The target is a rhodanese-related sulfurtransferase from Gammaproteobacteria.

Target sequence: MALTFKQLVDDALTAHIEEIFPWDVEEFRAKNPDTLMLDIREDDEFDGCYIENSLHVPRGILEQACDWDYAETEPDLVKARKKPIIVVCRSGNRSILAALTMTLMGYENVVSLKTGIKGWNDADLPLINKANDVVDPDWVDEFVNPPIRKDQLAVNNAD

Starting binder: SPMTDKEIIEELDRQIAEAYEEFLKAYNASSDPKQRKRLTIEFDSKVRKLTLLAKKKIEENHQ

A model of the two together, with the target as the first chain:
């Protein structure tokens, strides 16, 4: 039986993938100063706003970035197998599946940011852009909540 | 010793009741709307995870 995206995420959660809430991250990083913030969003998503000091590795190259001997290899990520890692996406769903993959690849301390960039912004935590400016939270809210077209809704594609 | 479906559901009910009691105590001790929202989100997440784990155990009983 084919699984939906939601079912894949739910299954990963029952396989002991841990989550962290945005408001707990500051205390976590204080206790674990070598924590890697890993943002797995696409280039356009990351370029708009991100958590300060994030390493950016788009989901589509993540497995190659985690191993030596690829053009996509990210040495700081390959070496981070024993480090605490917080995986970040827009809303906390893609990051759960990425955390599962990384756990299978030998990462020992991977957690997913529950609610993602959206929840981070909703918690009044700062996001920056590539100019190192703090981005307006109202702009972020629109940026991370793109409208759904009518042709994307299941109710408009009833079969 | 795997738990029966009935025992799994009874344990889930106990876990949710315990989580709710902890949530309510913290919620009532705070007057900050932002903190109350955070506590509510944490409680909902805990209940969802407990429910998923119980569902998985029940599915395993029927394999």
């Amino acid at each position: 039986m084919a699984l939906t995206f939601k079912q894949l995420v739910d299954d990963a959660l029952t396989a002991h993938i841990e989550e962290i809430f945005p408001w707990d991250v500051e205390e976590f990083r204080a206790k674990n100063p070598d924590t890697l913030m890993l943002d797995i969003r696409e280039d356009d998503e990351f370029d708009g706003c991100y958590i300060e000091n994030s390493l950016h590795v788009p989901r589509g190259i993540l497995e190659q970035a985690c191993d030596w001997d690829y053009a996509e290899t990210e040495p700081d990520l390959v070496k981070a197998r024993k480090k605490p890692i917080i995986v970040v996406c827009r809303s906390g769903n893609r990051s759960i599946l990425a955390a599962l993959t990384m756990t299978l690849m030998g990462y020992e301390n991977v957690v997913s940011l529950k609610t993602g960039i959206k929840g981070w912004n909703d918690a009044d935590l700062p996001l920056i852009n590539k100019a190192n400016d703090v981005v307006d939270p109202d702009w972020v809210d629109e940026f991370v909540n793109p409208p759904i077209r009518k042709d994307q809704l299941a109710v408009n594609n009833a079969d | 010793s795997p738990m029966t479906d009935k025992e799994i559901i009874e344990e889930l009910d106990r876990q949710i009741a315990e989580a709710y009691e902890e949530f309510l105590k913290a919620y009532n001790a705070s007057s900050d709307p932002k903190q109350r929202k955070r506590l509510t989100i944490e409680f909902d997440s805990k209940v969802r995870k407990l429910t998923l784990l119980a569902k998985k155990k029940i599915e395993e009983n029927h394999q």

All structures and binding outcomes here are computed predictions, not measurements.

The first mutant changes the binder's glutamate 42 to phenylalanine and arginine 48 to leucine, both in its second helix. Glu42 lies against the target's Phe21 and Trp23 and hydrogen-bonds to Trp23, while Arg48 forms a salt bridge with target Asp10. Predicted binding is much weaker, and the starting design remains the reference. No reliable complex emerges. Neither new side chain can keep the polar bond of its predecessor, so either loss could be responsible.

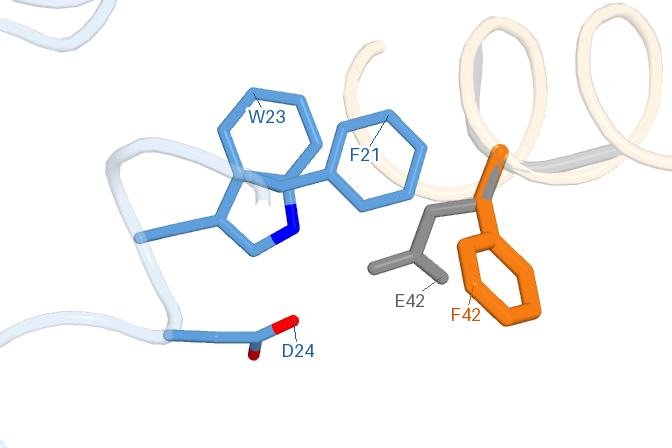
Glutamate 42 to phenylalanine, overlaid on the earlier pose near Phe21, Trp23 and Asp24, with the old side chain gray, the new one orange and target residues blue. In every panel, a dashed line is a polar contact in that particular model; only those that persist from model to model count as bonds in the text.

The next mutant changes glutamate 42 to aspartate and leucine 52 to methionine. Glu42 touches the target's aromatic pair, and Leu52 rests on target Asp10. This design comes out far behind in the prediction, with no dependable placement. Aspartate keeps the charge but is a carbon shorter and may not reach Trp23, though the flexible methionine could also contribute.

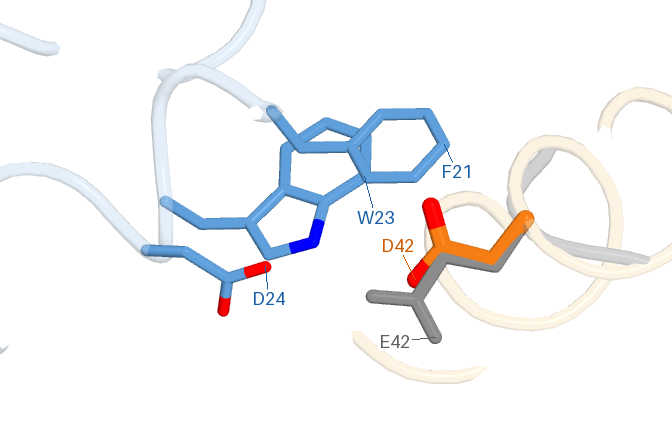
Glutamate 42 to aspartate, overlaid on the earlier pose beside target Phe21, Trp23 and Asp24.

Arginine 38 to lysine is paired with leucine 53 to isoleucine. Arg38 lies against target Trp23 and hydrogen-bonds to the backbone of target Ala123, while Leu53 touches target Thr14. Predicted binding is sharply reduced, and the binder's position becomes uncertain. Both substitutions look conservative, but lysine lacks the flat guanidinium group that suits an aromatic ring, and isoleucine branches closer to the backbone. Either difference might matter.

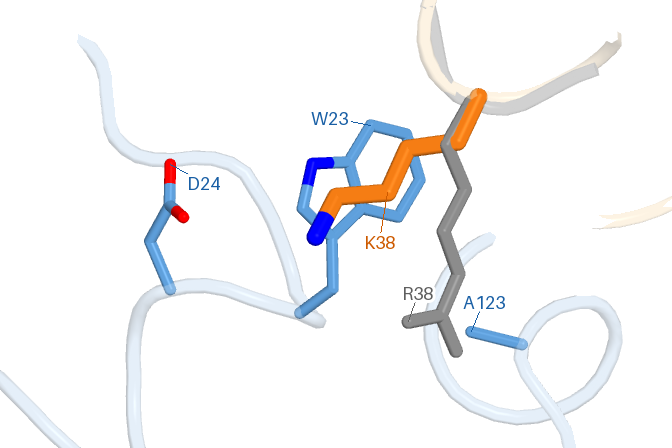
Arginine 38 to lysine, overlaid on the earlier pose near target Trp23, Asp24 and Ala123.

Another mutant changes glutamate 42 to arginine and leucine 52 to phenylalanine. Besides bonding to target Trp23, Glu42 sits near the like charge of target Asp24; Leu52 contacts target Asp10. The mutant is predicted to bind far more weakly, and no convincing complex forms. Reversing the charge might relieve repulsion, but arginine cannot accept a hydrogen bond from the tryptophan ring, and the bulkier residue at 52 may fit poorly.

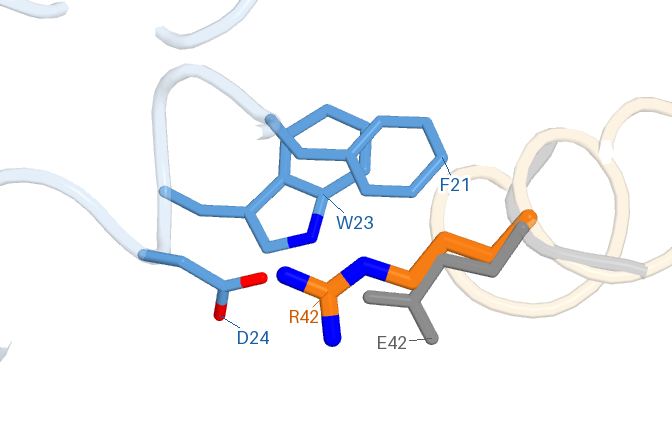
Glutamate 42 to arginine, overlaid on the earlier pose with target Phe21, Trp23 and Asp24.

Leucine 53 to phenylalanine is tested alone, at a position that touches target Thr14. Predicted binding is stronger, and this mutant becomes the reference. Phe53 keeps the Thr14 contact and also reaches His16 in a neighboring target loop, probably because its broad ring covers more surface. Elsewhere, binder Arg48 loses its salt bridge to target Asp10 and is no longer near the like charge of target Lys6.

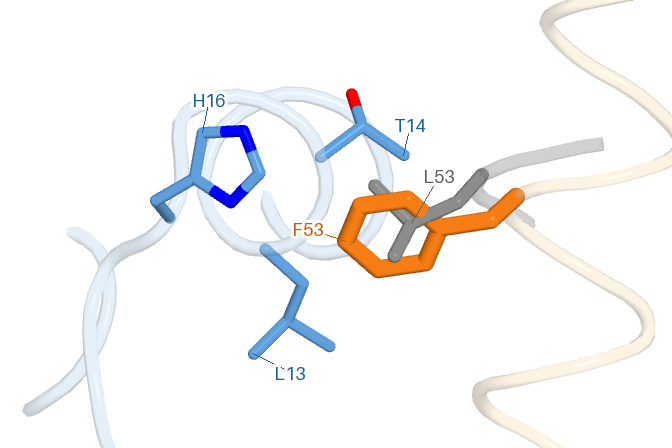
Leucine 53 to phenylalanine, shown with target Leu13, Thr14 and His16.

Isoleucine 41 to alanine is combined with leucine 52 to lysine. In the reference, Ile41 nestles against target Phe21 and Trp23, and Leu52 against target Asp10. Predicted binding is greatly reduced, leaving no trustworthy arrangement of the chains. Alanine presumably strips nonpolar cover from the aromatic pair, and lysine puts a charge where leucine provides close packing. Their effects cannot be separated.

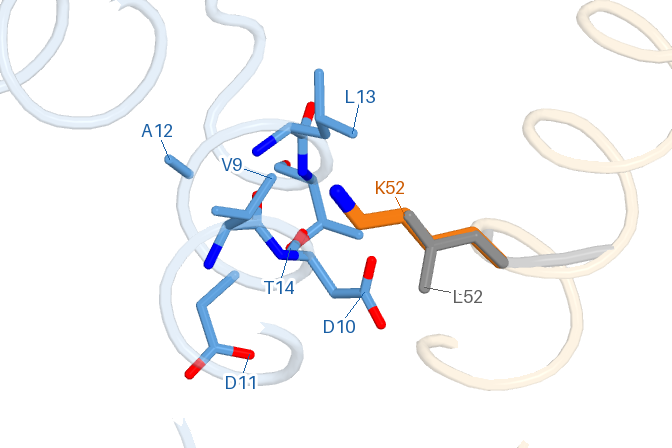
Leucine 52 to lysine, overlaid on the earlier pose along target residues Val9 through Thr14.

The next substitutions are phenylalanine 53 to arginine and lysine 56 to glutamate. Phe53 spans target Thr14 and His16, and Lys56 leans on Thr14. The mutant comes out behind in the prediction. Arg53 only grazes His16, while Glu56 still touches Thr14. Binder Arg48 regains its bridge to target Asp10 but nears target Lys114, with which binder Ser45 loses contact. Losing the ring is a plausible cause, although the charge reversal at 56 may share in it.

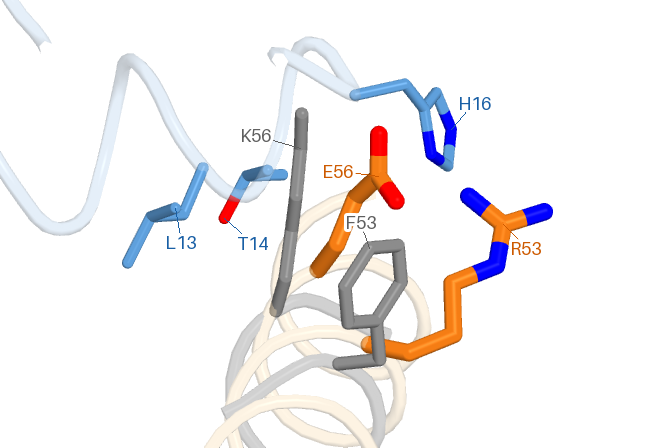
Phenylalanine 53 to arginine and lysine 56 to glutamate, with target Leu13, Thr14 and His16.

Lysine 34 to tyrosine accompanies glutamate 42 to valine. Lys34 forms a salt bridge with target Asp124, and Glu42 hydrogen-bonds to target Trp23. Predicted binding is much weaker, with no well-defined complex. Tyrosine cannot supply the positive charge, nor valine the hydrogen bond, so this end of the helix probably loses polar anchoring at both positions.

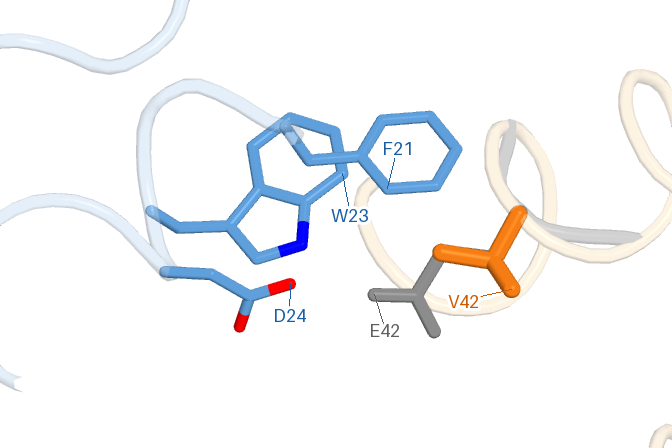
Glutamate 42 to valine, overlaid on the earlier pose near target Phe21, Trp23 and Asp24.

Lysine 56 to alanine, made alone, shortens a side chain that rests on target Thr14. The prediction puts this mutant far behind. Ala56 still touches Thr14, and binder Arg48 recovers its salt bridge to target Asp10, so the contacts do not readily explain the drop. A long side chain may cover the threonine more fully than a methyl group can.

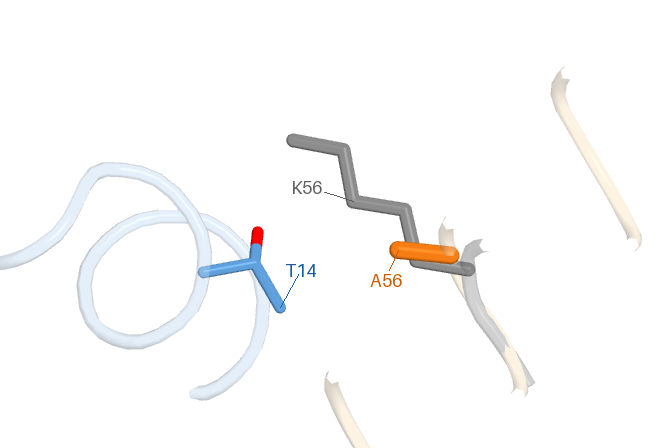
Lysine 56 to alanine, beside target Thr14.

Arginine 38 to glutamate is another single substitution, at a residue lying against target Trp23. Predicted binding is severely reduced, and the binder finds no reliable position. Here the loss belongs to position 38 alone. Glutamate probably lacks the reach and flat, positive head that suit the tryptophan, and it brings negative charge to a region containing target Asp24 and Asp124.

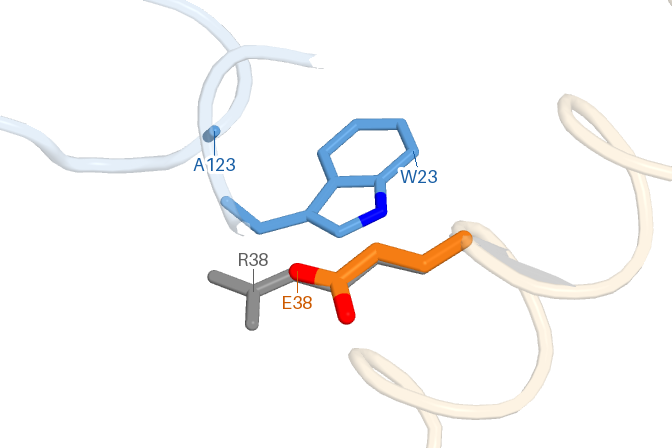
Arginine 38 to glutamate, overlaid on the earlier pose with target Trp23 and Ala123.

Arginine 38 to valine comes with lysine 49 to histidine. Arg38 contacts target Trp23, and Lys49 forms a salt bridge with Glu19 on a target strand. This mutant is predicted to bind much more weakly, and its placement is uncertain. Valine may be too short to cover the tryptophan, while histidine, mostly uncharged, is an unlikely substitute in the salt bridge.

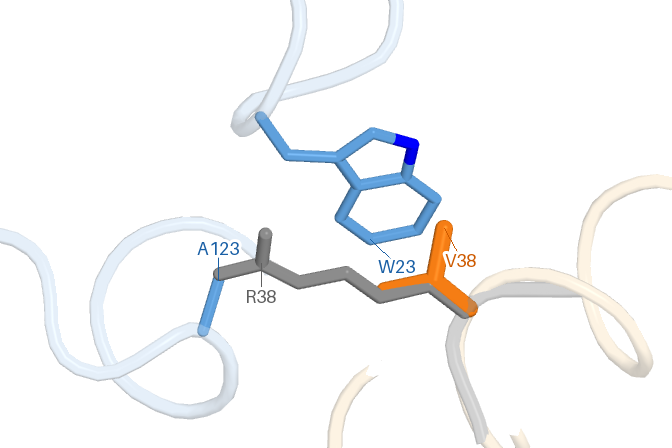
Arginine 38 to valine, overlaid on the earlier pose near target Trp23 and Ala123.

A further mutant changes arginine 38 to isoleucine and leucine 52 to asparagine, residues that touch target Trp23 and Asp10 respectively. It falls far behind in the prediction, without a credible complex. Nonpolar bulk may be no replacement for arginine's shape and charge, but the smaller, polar asparagine could equally weaken packing against the target helix.

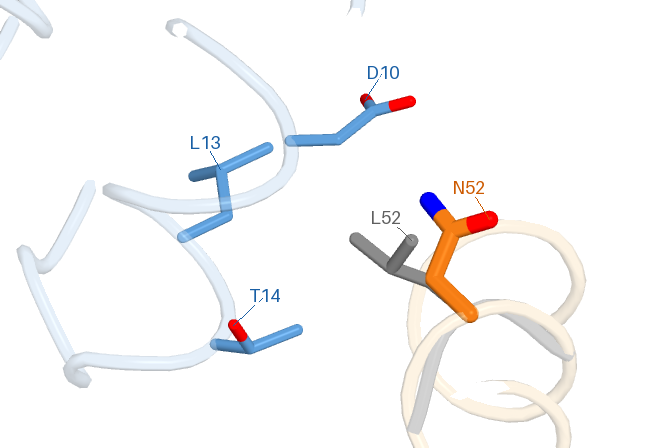
Leucine 52 to asparagine, overlaid on the earlier pose beside target Asp10, Leu13 and Thr14.

Glutamate 42 to arginine is now paired with leucine 52 to methionine. Glu42 contacts target Phe21 and Trp23, and Leu52 target Asp10. Predicted binding is far weaker, and again no dependable complex appears. Every replacement of Glu42 so far accompanies a large loss, suggesting that its length and hydrogen bond both matter, though each comes with a second substitution.

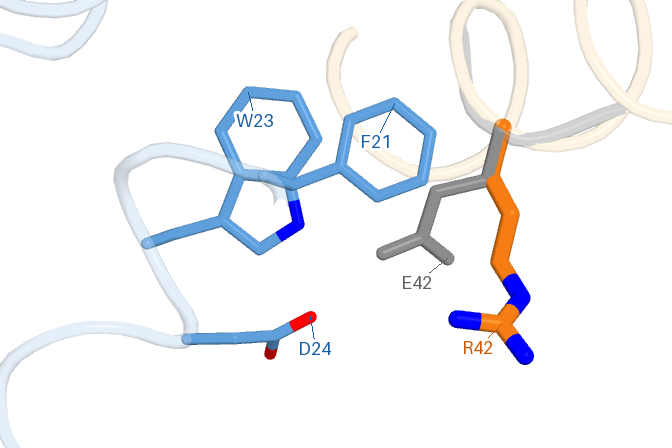
Glutamate 42 to arginine, overlaid on the earlier pose next to target Phe21, Trp23 and Asp24.

Lysine 57 to alanine alters a residue in the second helix that has no persistent contact with the target. Predicted binding is greatly reduced. Ala57 makes no lasting contact either. Binder Ser45 loses touch with target Lys114, while binder Arg48 bridges to target Asp10 and approaches the like charges of Lys6 and Lys114. The effect seems indirect, and these shifts do not clearly account for its size.

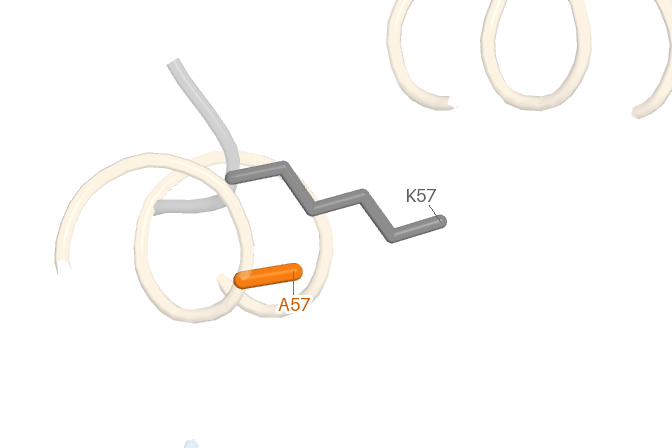
Lysine 57 to alanine, with no target residue near enough to be drawn.

Arginine 38 to asparagine is combined with phenylalanine 53 to leucine. Arg38 rests on target Trp23, and Phe53 on target Thr14 and His16. The mutant comes out far behind in the prediction and has no settled position. Because the starting design forms a modelled complex with Leu53, the likelier cause is the short, neutral asparagine at 38.

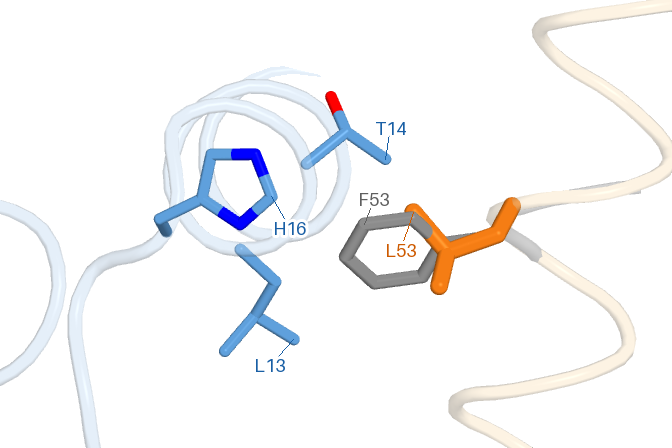
Phenylalanine 53 to leucine, overlaid on the earlier pose with target Leu13, Thr14 and His16.

Glutamate 11 to aspartate is made together with serine 45 to aspartate. Glu11, in the binder's first helix, has no lasting target contact, while Ser45 touches target Phe21 and Lys114. Predicted binding is improved, and both substitutions enter the reference. Asp45 keeps the serine's contacts and adds a salt bridge to Lys114, which plausibly outweighs the nearby negative charge of target Glu19. Binder Asp11 stays out of contact, but an indirect contribution cannot be excluded.

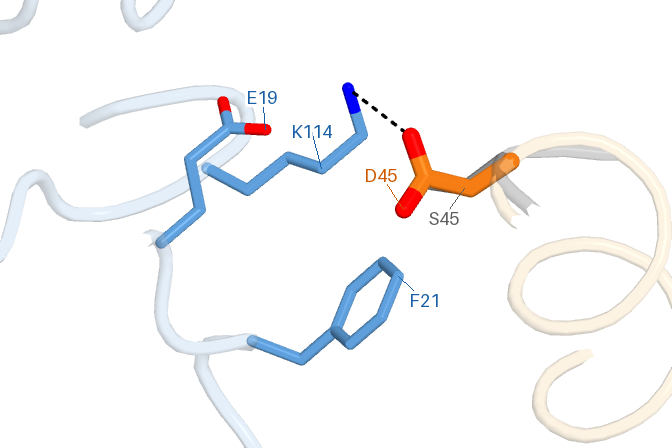
Serine 45 to aspartate, among target Glu19, Phe21 and Lys114.

Serine 31 to aspartate is paired with arginine 48 to tyrosine. Ser31 sits in a binder loop without persistent target contact. Arg48 bridges to target Asp10 but lies near the positive Lys6 and Lys114. The mutant is predicted to bind more tightly and becomes the reference. Tyr48 rests against Asp10 and hydrogen-bonds to both it and Lys6. A neutral hydroxyl that can donate and accept probably suits this mixed-charge patch better than arginine does. Binder Asp31 makes no lasting contact, and its share is unknown.

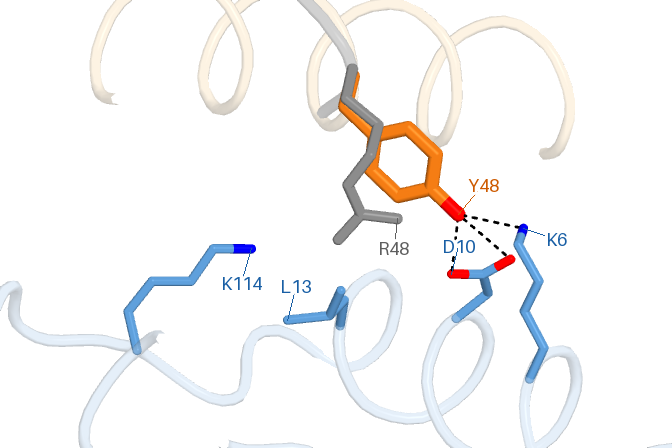
Arginine 48 to tyrosine, with target Lys6, Asp10, Leu13 and Lys114.

Aspartate 45 to methionine is combined with phenylalanine 53 to glutamine. Asp45 touches target Phe21 and pairs with target Lys114, and Phe53 covers target Thr14 and His16. Predicted binding is much weaker, with no reliable complex, so the reference stands. The mutant gives up both a salt bridge and an aromatic ring, and either loss could contribute.

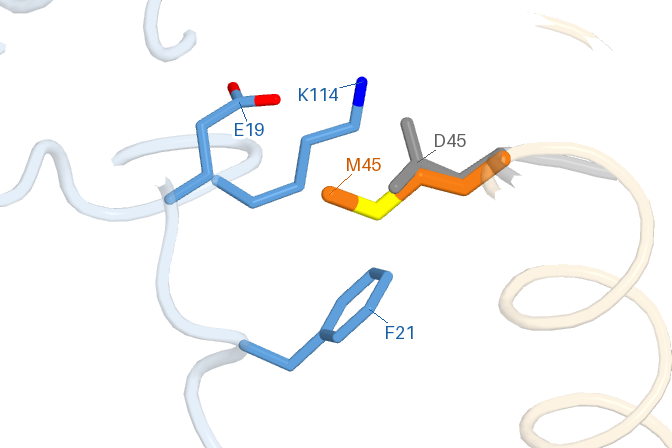
Aspartate 45 to methionine, overlaid on the earlier pose near target Glu19, Phe21 and Lys114.

The best design overall therefore carries glutamate 11 to aspartate, serine 31 to aspartate, serine 45 to aspartate, arginine 48 to tyrosine and leucine 53 to phenylalanine. Its predicted binding is far stronger than that of the starting design, and its interface is modelled with confidence.

Best binder: SPMTDKEIIEDLDRQIAEAYEEFLKAYNASDDPKQRKRLTIEFDDKVYKLTLFAKKKIEENHQ

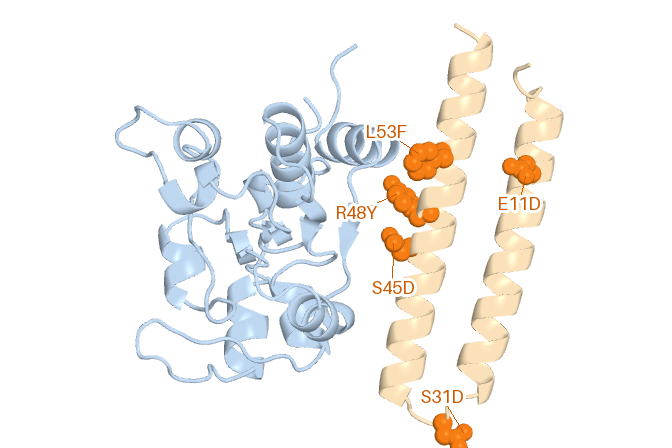
The whole final complex, with the target pale blue, the binder pale orange and side chains that differ from the start as orange spheres.

Against this target, the predictions favor an interface carried by one face of the binder's second helix. At one end, Arg38, Ile41 and Glu42 gather around target Trp23, with the latter two also touching Phe21. This patch appears to want a long, flat cation at 38, nonpolar bulk at 41 and a full-length acidic hydrogen-bond acceptor at 42. Binder Lys34 adds a salt bridge to target Asp124.

In the middle, the predictions favor a short acid at 45 for target Lys114, a lysine at 49 for target Glu19, and a neutral, hydrogen-bonding tyrosine at 48 for target Lys6 and Asp10. At the far end, they favor leucine at 52 against target Asp10, Leu13 and Thr14, phenylalanine at 53 across Thr14 and His16, and lysine at 56, which in the best design rests on Thr14 and hydrogen-bonds to its backbone.

Single substitutions give the clearest support for the ring at 53 and the clearest warnings against an acid at 38 or alanine at 56 or 57. The other preferences rest on paired substitutions and are less certain. Even so, the predictions argue against replacing Arg38, Glu42 or Leu52, including with close chemical relatives, and against assuming that a residue outside the contact surface is free to change.